Side-chain changes in a nanobody against a TetR family regulator

How does a binder grip a mostly helical surface where acidic and basic side chains lie among hydrophobic ones? Covering nonpolar atoms is favorable, but a charge that loses its water needs a partner in return. The surface here belongs to a TetR family transcriptional regulator from Pectobacteriaceae, and the binder is a nanobody. All structures and binding effects are computed rather than measured, and may be mistaken.

Target sequence: MEKGRIRQDNEAIILQAAEQVFARFGFKGATMALIAEAAGLPKANLHYYFGNKETLYHTVLDDILHDWLTPLDDLHPQADPKTAIERYVIHKISFSFEHPEASQLFANEILQGAPRVHARLQTELRQLVDEKSSVLEGWIAAGRIKPLDTRHFFFSVWSMTQTYADFSVQIAAVMGEEAGSAAAQQRATDHVLNCVFRICGLET

Starting nanobody: QVQLQESGGGLVQPGGSLRLSCAASGDISKYEEMGWYRQSPGKQRELVATINSKGTALHVYSVKGRFTISRENAKNAWYLQMNSLKPEDTGVYYCHAFRRFRGDSWGQGTQVTVSS

Backbone model:
């Protein structure tokens, strides 16, 4: 079972630098020169691998989406529902705590009407959600999880997990100085798993 | 890409214990997820346990309470403590690591055999 994308070293370095620069300066404020400086590579390398800023930005957003969705590869008809759901929730929470700026970058794009990723949402994301909703429907029919609205289930899981990145300032204001700690992550994980298992009629 | 090497497999009686170790050639603190998978004869490789960069562990239901994954960043290693072993735990165990922008790394596998 393979996870994630495999990239050449220069491509990976450029994408990591681009994500940081886009998160800090936005699409409009980022430049190929700033990204090249952050990557420690000549600007010509950026143009060779990605062409222009818009293509690089699309690739960064595509990588974030891919990283969010990869654990769903293990969500298939023969999988144990509790294990598959637990893995997905833990992955989503971990991403929010480890890479909050990546999540926020994607969320900002969505809130502006997704001008640069809308097509990916309507095609690749929709197709994946349709496929995984069918797996959940099979589990429901077999009595392995409780009846539920399978597409709204995914919206609920995304909301419950991504809030820890996208609204981290609000959470920190309520929870105080420990909000980003490993202990806070564990409490968030335990809470969200409890909620999601109850939605599915699984033991907590 | 990091190189991974498993150790600690072997033959054990039902009810016994083994501790698997995965040694990485580089710094594991940058990896999002480390884990253990197993492959029984004639079956596909399946997840056994994972642990993320913050120490949050997941164990598949069939091993929960019997197996414990742990990590030791200072030694660039993670472990699978396997207790109360059953014949159905028999298989080749692979360690796995995932890092954003670099992808997956796999070990070569270590045999675990549980039989009388």
């Amino acid at each position: 079972m393979e996870k994630g994308r495999i990239r050449q070293d220069n491509e990976a370095i450029i994408l990591q630098a681009a994500e940081q620069v886009f998160a800090r300066f936005g699409f409009k404020g980022a430049t190929m020169a700033l990204i090249a400086e952050a990557a420690g590579l000549p600007k010509a390398n950026l143009h060779y691998y990605f062409g222009n800023k818009e293509t690089l930005y699309h690739t960064v957003l595509d990588d974030i989406l891919h990283d969010w969705l990869t654990p769903l590869d293990d969500l298939h008809p023969q999988a144990d529902p509790k294990t598959a759901i637990e893995r997905y929730v833990i992955h989503k929470i971990s991403f929010s705590f480890e890479h909050p700026e990546a999540s926020q970058l994607f969320a900002n794009e969505i809130l502006q009407g997704a001008p640069r990723v809308h097509a990916r949402l309507q095609t690749e994301l929709r197709q994946l959600v349709d496929e995984k909703s069918s797996v959940l429907e099979g589990w429901i029919a077999a009595g392995r999880i409780k009846p539920l609205d399978t597409r709204h289930f995914f919206f609920s899981v995304w909301s419950m997990t991504q809030t820890y990145a996208d609204f981290s300032v609000q959470i920190a204001a309520v929870m105080g100085e420990e909000a980003g700690s490993a202990a806070a992550q564990q409490r968030a994980t335990d809470h969200v798993l409890n909620c999601v298992f109850r939605i599915c009629g699984l033991e907590t | 890409q990091v190189q991974l090497q498993e150790s600690g497999g072997g033959l054990v009686q039902p009810g016994g214990s083994l501790r698997l170790s995965c040694a990485a050639s580089g710094d594991i603190s940058k990896y999002e997820e480390m884990g253990w998978y197993r492959q029984s004869p004639g079956k596909q490789r399946e997840l056994v346990a994972t642990i993320n960069s913050k120490g949050t562990a997941l164990h598949v239901y069939s091993v929960k309470g019997r197996f414990t994954i742990s990590r030791e960043n200072a030694k660039n290693a993670w472990y699978l403590q396997m207790n109360s072993l059953k014949p159905e735990d028999t298989g080749v165990y692979y360690c796995h690591a995932f890092r954003r922008f670099r992808g997956d790394s796999w070990g070569q596998g270590t045999q675990v055999t549980v039989s009388s």

Residues are numbered sequentially along each chain, without an antibody numbering scheme. Every change is in the nanobody, and each variant is compared with the working design, the best so far.

1. Problem: What do p.Glu32Ser in CDR1 and p.Thr56Ala in CDR2 do to the starting nanobody? Solution: Predicted affinity rises sharply. Glu32 rests against target His99, whereas Ser32 hydrogen-bonds to it and touches target Glu98. Thr56 only grazes target Gln185, while Ala56 settles against target Ala182 and Gln185. Removing a negative charge near that glutamate and trimming position 56 may both contribute. This variant becomes the working design.

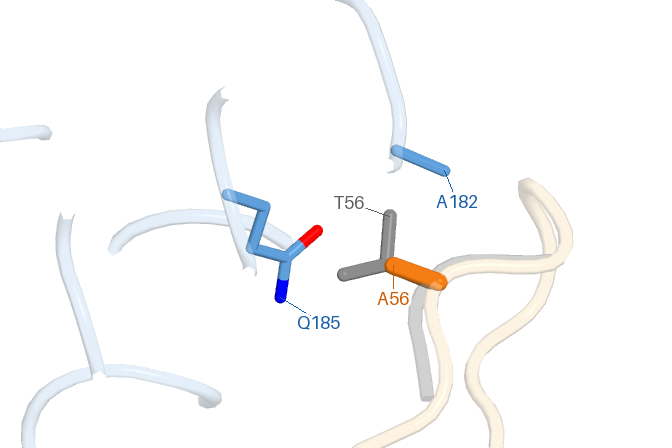
Position 56 (p.Thr56Ala) beside target Ala182 and Gln185, with the old binder overlaid on the new pose, the old side chain gray, the new orange and target residues blue. Only one of the repeated predictions is pictured each time, with dashes for its possible hydrogen bonds; only those that persist from model to model count as bonds in the text.

2. Problem: How does p.Asp104Arg, a charge reversal in CDR3, fare? Solution: It is predicted to be harmless, with no real gain. Asp104 touches target Glu2 and Lys3 and hydrogen-bonds to the latter's backbone. Arg104 gives this up and sits near the like-charged target Arg87. A new salt bridge from binder Arg100 to target Asp63 may compensate. Asp104 stays.

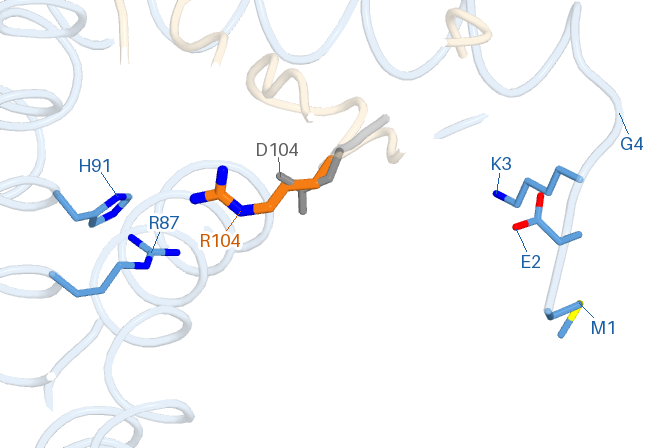
The p.Asp104Arg change with target Glu2, Lys3 and Arg87.

3. Problem: What follows from p.Gly103Gln in CDR3? Solution: Predicted affinity hardly moves. Gly103 makes a backbone hydrogen bond with the backbone of target Arg5, and Gln103 finds no lasting partner. The backbone of binder Ala57 meanwhile bonds to target Gln186. The glycine's bond seems dispensable, but the change is not kept.

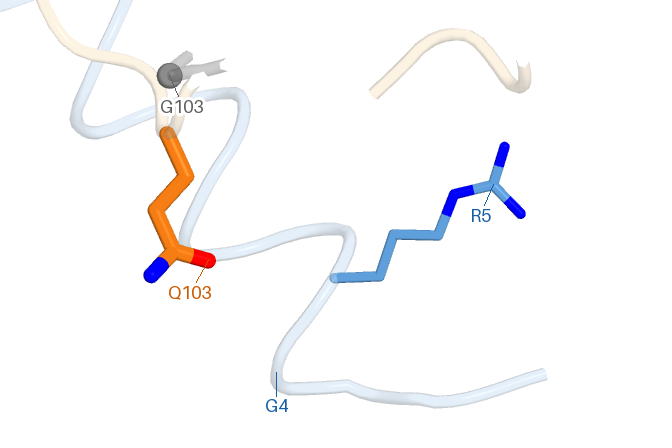
The p.Gly103Gln change with target Gly4 and Arg5.

4. Problem: What happens with p.Arg100Leu and p.Arg102His, both in CDR3? Solution: The variant is expected to be a much weaker binder. Arg100 forms salt bridges with target Glu19 and Asp67 and lies along target Phe95 and His99. Leu100 still touches Asp67 and His99 but offers no charge. His102 keeps contact with target Ala12 while losing the arginine's salt bridge to target Asp9. The lost charge pairs probably explain the drop, and both arginines stay.

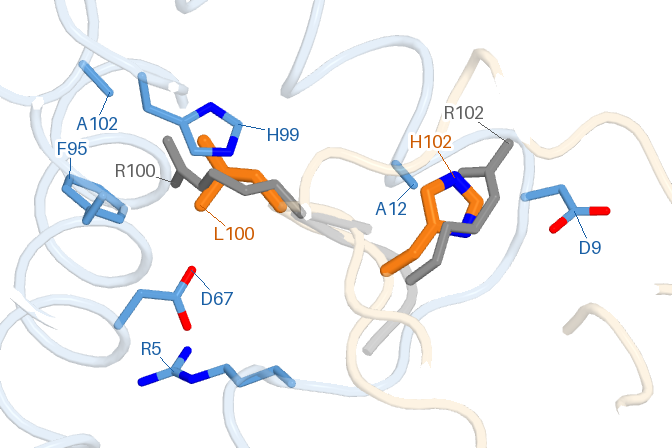
The p.Arg100Leu and p.Arg102His changes with target Asp9, Ala12, Asp67 and His99.

5. Problem: How do p.Ser53Arg in CDR2 and p.Arg100His in CDR3 affect the design? Solution: Predicted affinity falls steeply. Ser53 hydrogen-bonds to target Glu98, but Arg53 makes no stable contact despite its complementary charge. His100 hydrogen-bonds to target Glu19 and Asp67, yet is mostly neutral and so a likely poor substitute for arginine. Either change could be responsible, and neither is kept.

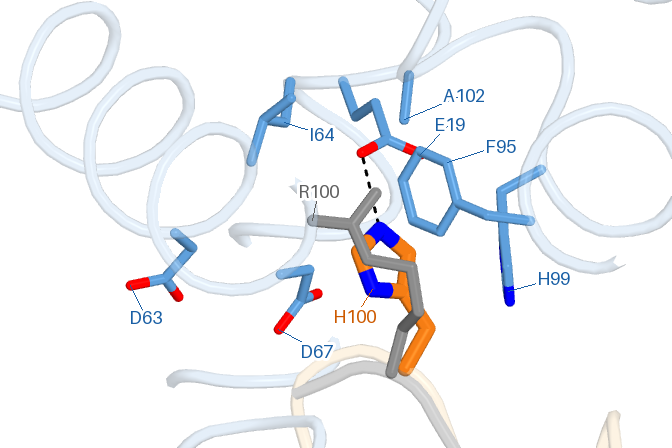
The p.Arg100His change with target Glu19, Asp67, Phe95 and His99.

6. Problem: What is the effect of p.His59Arg in CDR2? Solution: It is expected neither to help nor to hurt. Histidine and arginine alike only brush target Glu86, so the added charge gains no salt bridge. The position appears peripheral, and the working design stands.

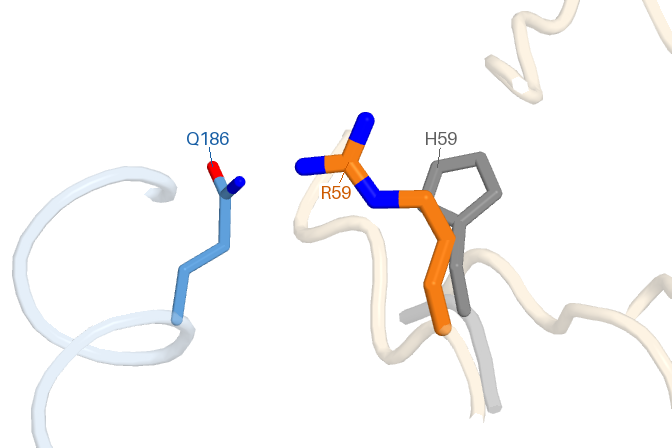
The p.His59Arg change with target Gln186.

7. Problem: What comes of p.Arg100Leu together with p.Phe101Leu in CDR3? Solution: The pair is predicted to be very harmful. In the working design, Phe101 lies against target Ala12, Leu15, Gln16, Glu19 and Asp63, and its backbone bonds to that of target Arg7. The variant cannot be placed reliably, so its contacts are unknown. Losing the ring and the neighboring charge together plausibly removes an anchor. Both changes are dropped.

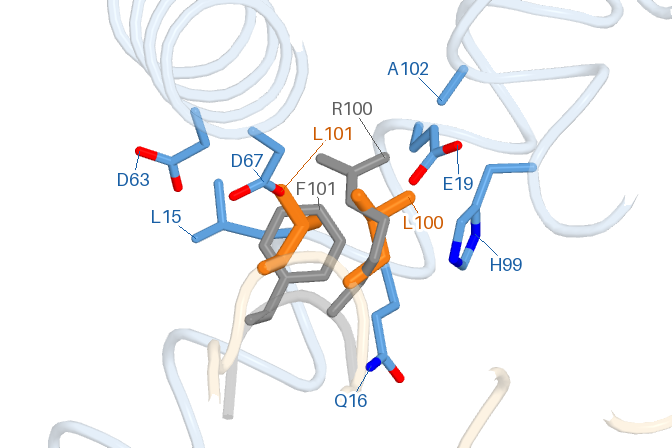
The p.Arg100Leu and p.Phe101Leu changes with target Leu15, Gln16, Glu19 and Asp67.

8. Problem: How does the design respond to p.Ser53Leu in CDR2 and p.Phe101Asp in CDR3? Solution: Predicted affinity decreases greatly. The nanobody takes a different pose, in which neither new residue holds on to the target. Leucine cannot make the serine's side-chain hydrogen bond to target Glu98, and aspartate probably suits the ring's site poorly, given target Glu19 and Asp63. Neither is adopted.

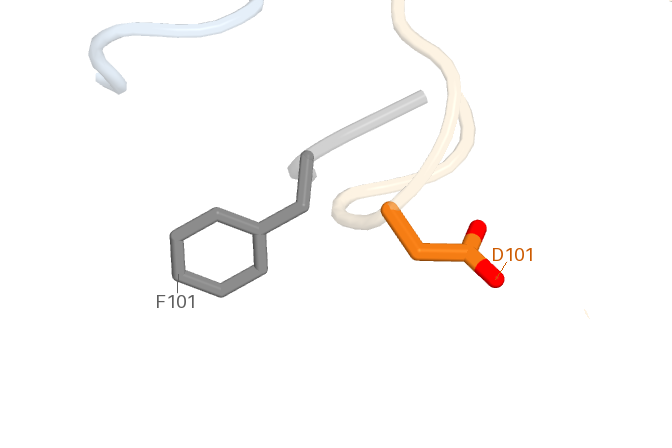
The p.Phe101Asp change, with the old binder overlaid on the new pose and no target residue near enough to draw.

9. Problem: What do p.Phe98Tyr and p.Arg99Ser do in CDR3? Solution: They are expected to hurt considerably. Phe98 touches target Lys3 and Gly4, and Tyr98 keeps only Lys3. Position 99 makes glancing contact before and after. Elsewhere, binder Ser32 loses its bond to target His99, and binder Phe101 leaves target Asp63. The loop may sit differently, though the local contacts say little about so large a loss. The variant is set aside.

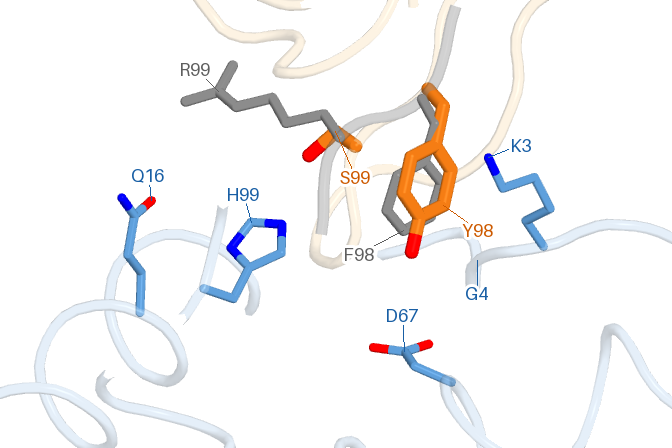
The p.Phe98Tyr and p.Arg99Ser changes with target Lys3, Gly4 and Gln16.

10. Problem: What results from p.Arg100Asn and p.Arg102Met in CDR3? Solution: A far weaker binder is predicted. No dependable pose emerges, so new contacts cannot be read. Both replacements are neutral and cannot reproduce the salt bridges to target Asp9, Glu19 and Asp67, which is the likely cause. The arginines remain.

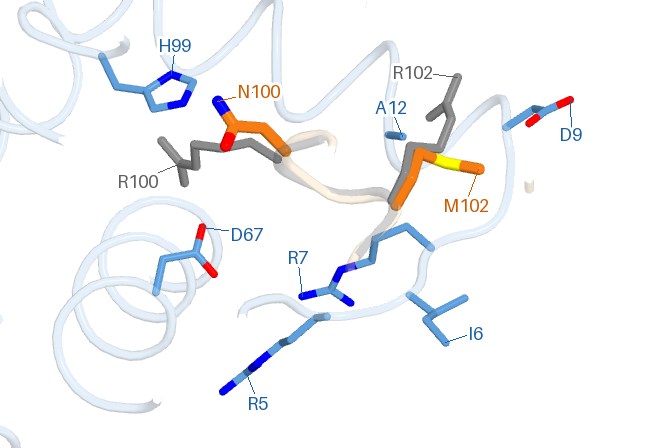
The p.Arg100Asn and p.Arg102Met changes overlaid on the earlier design's pose, with target Asp9, Ala12 and Asp67.

11. Problem: How does p.Phe101Ile in CDR3 fare alone? Solution: Predicted affinity falls a long way. Ile101 still meets target Ala12, Leu15 and Gln16, but loses target Glu19 and Asp63 and the backbone bond to target Arg7. A new salt bridge from binder Glu46 to target Arg87 does not make up for it. This isolated change suggests that the site needs the ring's reach and flat shape as well as its hydrophobicity. Phe101 stays.

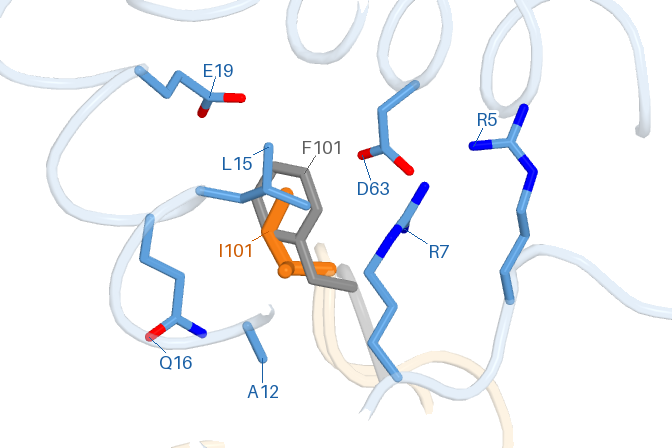
The p.Phe101Ile change with target Ala12, Leu15, Gln16, Glu19 and Asp63.

12. Problem: What follows from p.Lys54His and p.Ala56Phe in CDR2? Solution: The combination is expected to hurt badly. Lys54 only skims target Glu98, while His54 meets target Phe97 and Glu98 and hydrogen-bonds to target Gln185. Phe56 trades the alanine's partners for target Ile90, Gln186 and Thr189. However, the pose shifts, and binder Ser32 loses target Glu98 and His99. The added bulk may displace the nanobody, so that local gains cost contacts elsewhere. Neither change is kept.

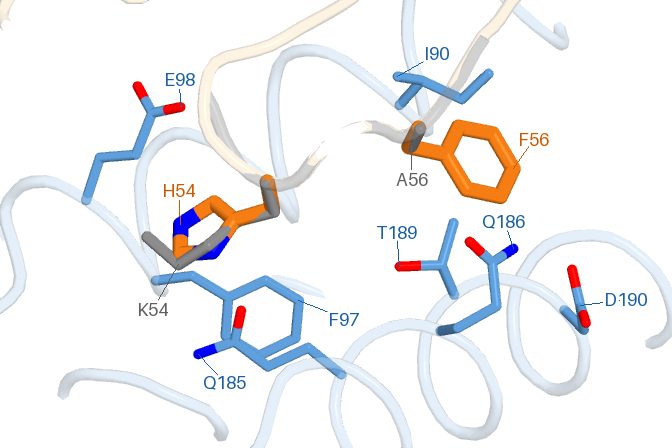
The p.Lys54His and p.Ala56Phe changes with target Ile90, Phe97, Glu98 and Gln186, the old binder overlaid on the new pose.

13. Problem: What does p.Leu58Ile do in CDR2? Solution: Predicted affinity increases. Leu58 lies against target Gln186 and Thr189, and Ile58 keeps these while adding target Ile90. The backbone of binder Ala57 also bonds to target Gln186, and binder Glu46 touches target Thr83. Branching nearer the backbone seems to fit this partly hydrophobic patch better. This is the new working design.

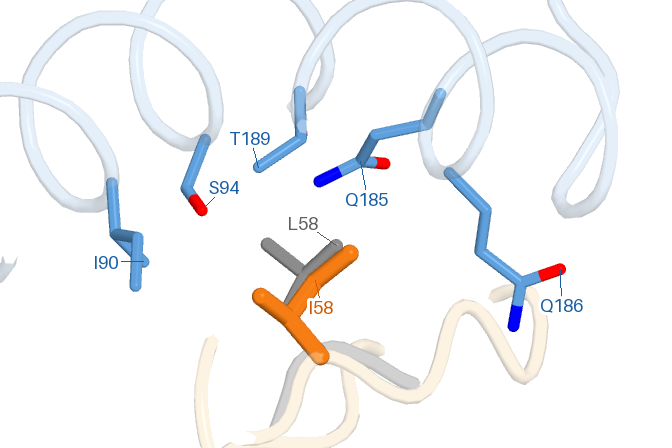
The p.Leu58Ile change with target Ile90, Gln186 and Thr189.

14. Problem: What happens with p.Ala56Tyr in CDR2 and p.Phe98Ile in CDR3? Solution: The variant is expected to be a much weaker binder. Tyr56 keeps the alanine's partners, adds target Ser181 and bonds to the backbone of target Gly180. Ile98 loses the ring's contact with target Lys3 and Gly4. Hydrogen bonds from binder Ser32, Asn52 and Ala57 also disappear. Crowding at 56, the missing ring at 98 or both could be the cause. Both changes are discarded.

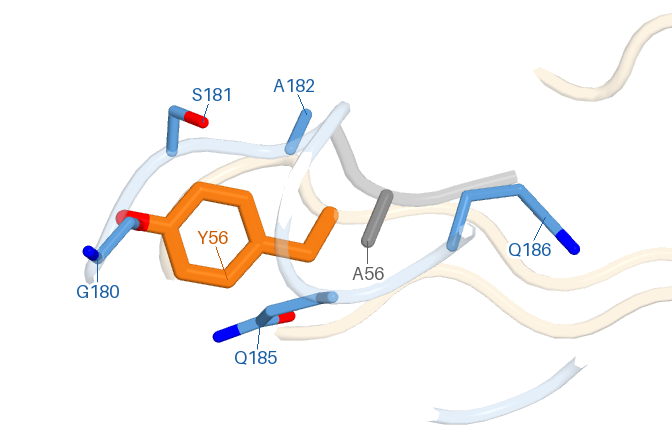
The p.Ala56Tyr change with target Gly180, Ser181, Ala182 and Gln185.

15. Problem: How do p.Ile58Leu in CDR2 and p.Phe98Val in CDR3 compare with the working design? Solution: They are predicted to be strongly harmful. Leu58 retains target Ile90 and Thr189 but loses Gln186, and Val98 has no consistent contact. Binder Ser32 again loses target His99, as in every variant that replaces Phe98, so the ring may help position the loops. The return to leucine probably adds to the cost. The working design is unchanged.

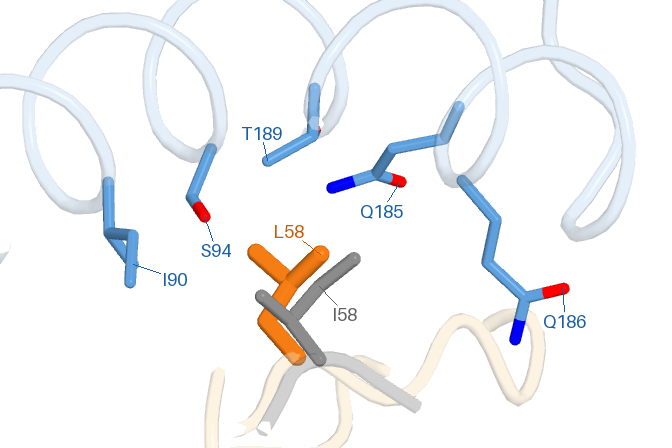
The p.Ile58Leu change with target Ile90, Gln186 and Thr189.

16. Problem: What is the effect of p.Glu33Val in CDR1 and p.Gly103Pro in CDR3? Solution: The pair is expected to help. Val33 gives up a salt bridge to target Lys3 and only grazes target Ser94 and Glu98, while Pro103 loses the glycine's faint contacts. The gains lie elsewhere: binder Lys54 meets target Gly180, Phe98 meets target Asp67, and Arg100 bonds to the backbone of target Asp63. Proline may stiffen the loop, and valine removes a negative charge near target Glu98, but neither is tested alone. Both enter the working design.

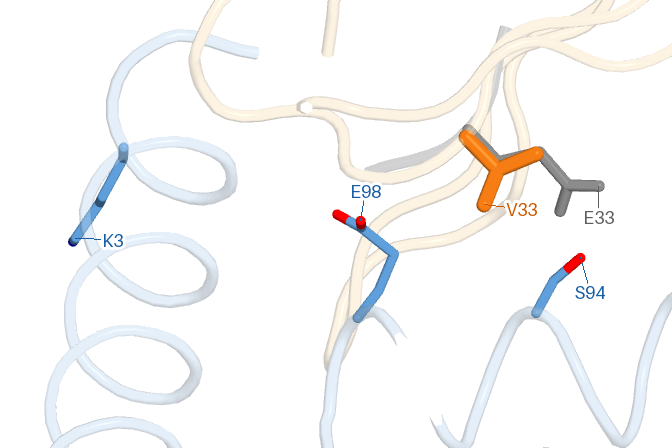
The p.Glu33Val change with target Lys3, Ser94 and Glu98.

17. Problem: What comes of p.Arg100Met and p.Phe101Lys in CDR3? Solution: Predicted affinity decreases. The pose shifts, and Met100 lies against target Asp67, Pro71 and Phe95 without the arginine's salt bridges. Lys101 forms its own with target Asp63 and Asp67 but abandons the ring's site at target Ala12, Leu15 and Gln16. Moving the charge along the loop apparently does not replace the original arrangement, and the variant is not kept.

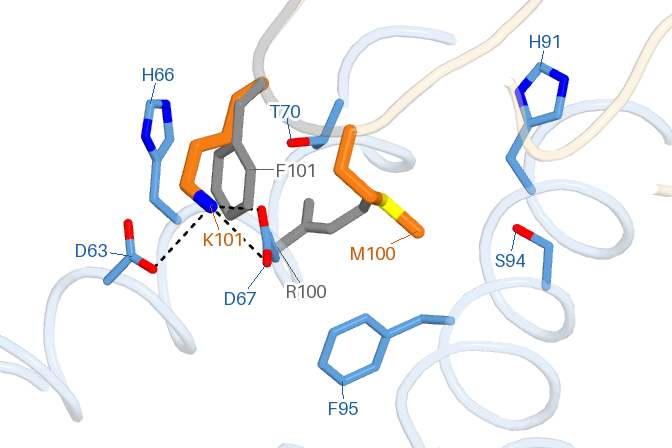
The p.Arg100Met and p.Phe101Lys changes with target Asp63, Asp67 and Phe95, the old binder overlaid on the new pose.

The best design overall is variant 16, carrying p.Glu32Ser, p.Glu33Val, p.Thr56Ala, p.Leu58Ile and p.Gly103Pro. Its interface is modelled with confidence, and it is expected to be a much stronger binder than the starting nanobody.

Final nanobody: QVQLQESGGGLVQPGGSLRLSCAASGDISKYSVMGWYRQSPGKQRELVATINSKGAAIHVYSVKGRFTISRENAKNAWYLQMNSLKPEDTGVYYCHAFRRFRPDSWGQGTQVTVSS

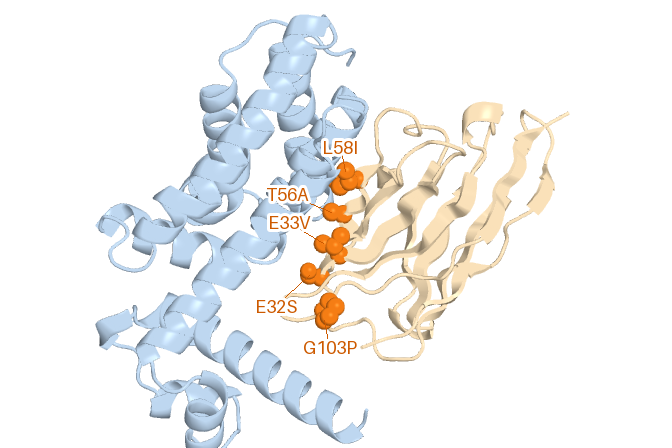
The final complex, with the target pale blue, the binder pale orange and side chains that differ from the start as orange spheres.

What does this target want? In CDR3, the predictions favor arginines at 100 and 102, facing target Glu19, Asp67 and Asp9, with phenylalanine at 101 against target Ala12, Leu15 and Gln16 and another at 98. Of these, only Phe101 is tested alone. In the other loops, they favor serines at 32 and 53 to hydrogen-bond with target His99 and Glu98, a small residue at 56, and isoleucine at 58 against target Ile90, Gln186 and Thr189. Valine at 33 and proline at 103 are favored as a pair, while 59 and 104 tolerate the changes tried. The framework also contributes in the final model, with binder Tyr61 against target Leu193 and Phe197, and binder Lys64 paired with target Asp190.

The predictions argue against neutralizing the CDR3 arginines, replacing either phenylalanine, or putting bulky residues at 53 and 56, although most of this evidence comes from paired changes. They also disfavor buying new local contacts at the expense of those that hold the other loops in place.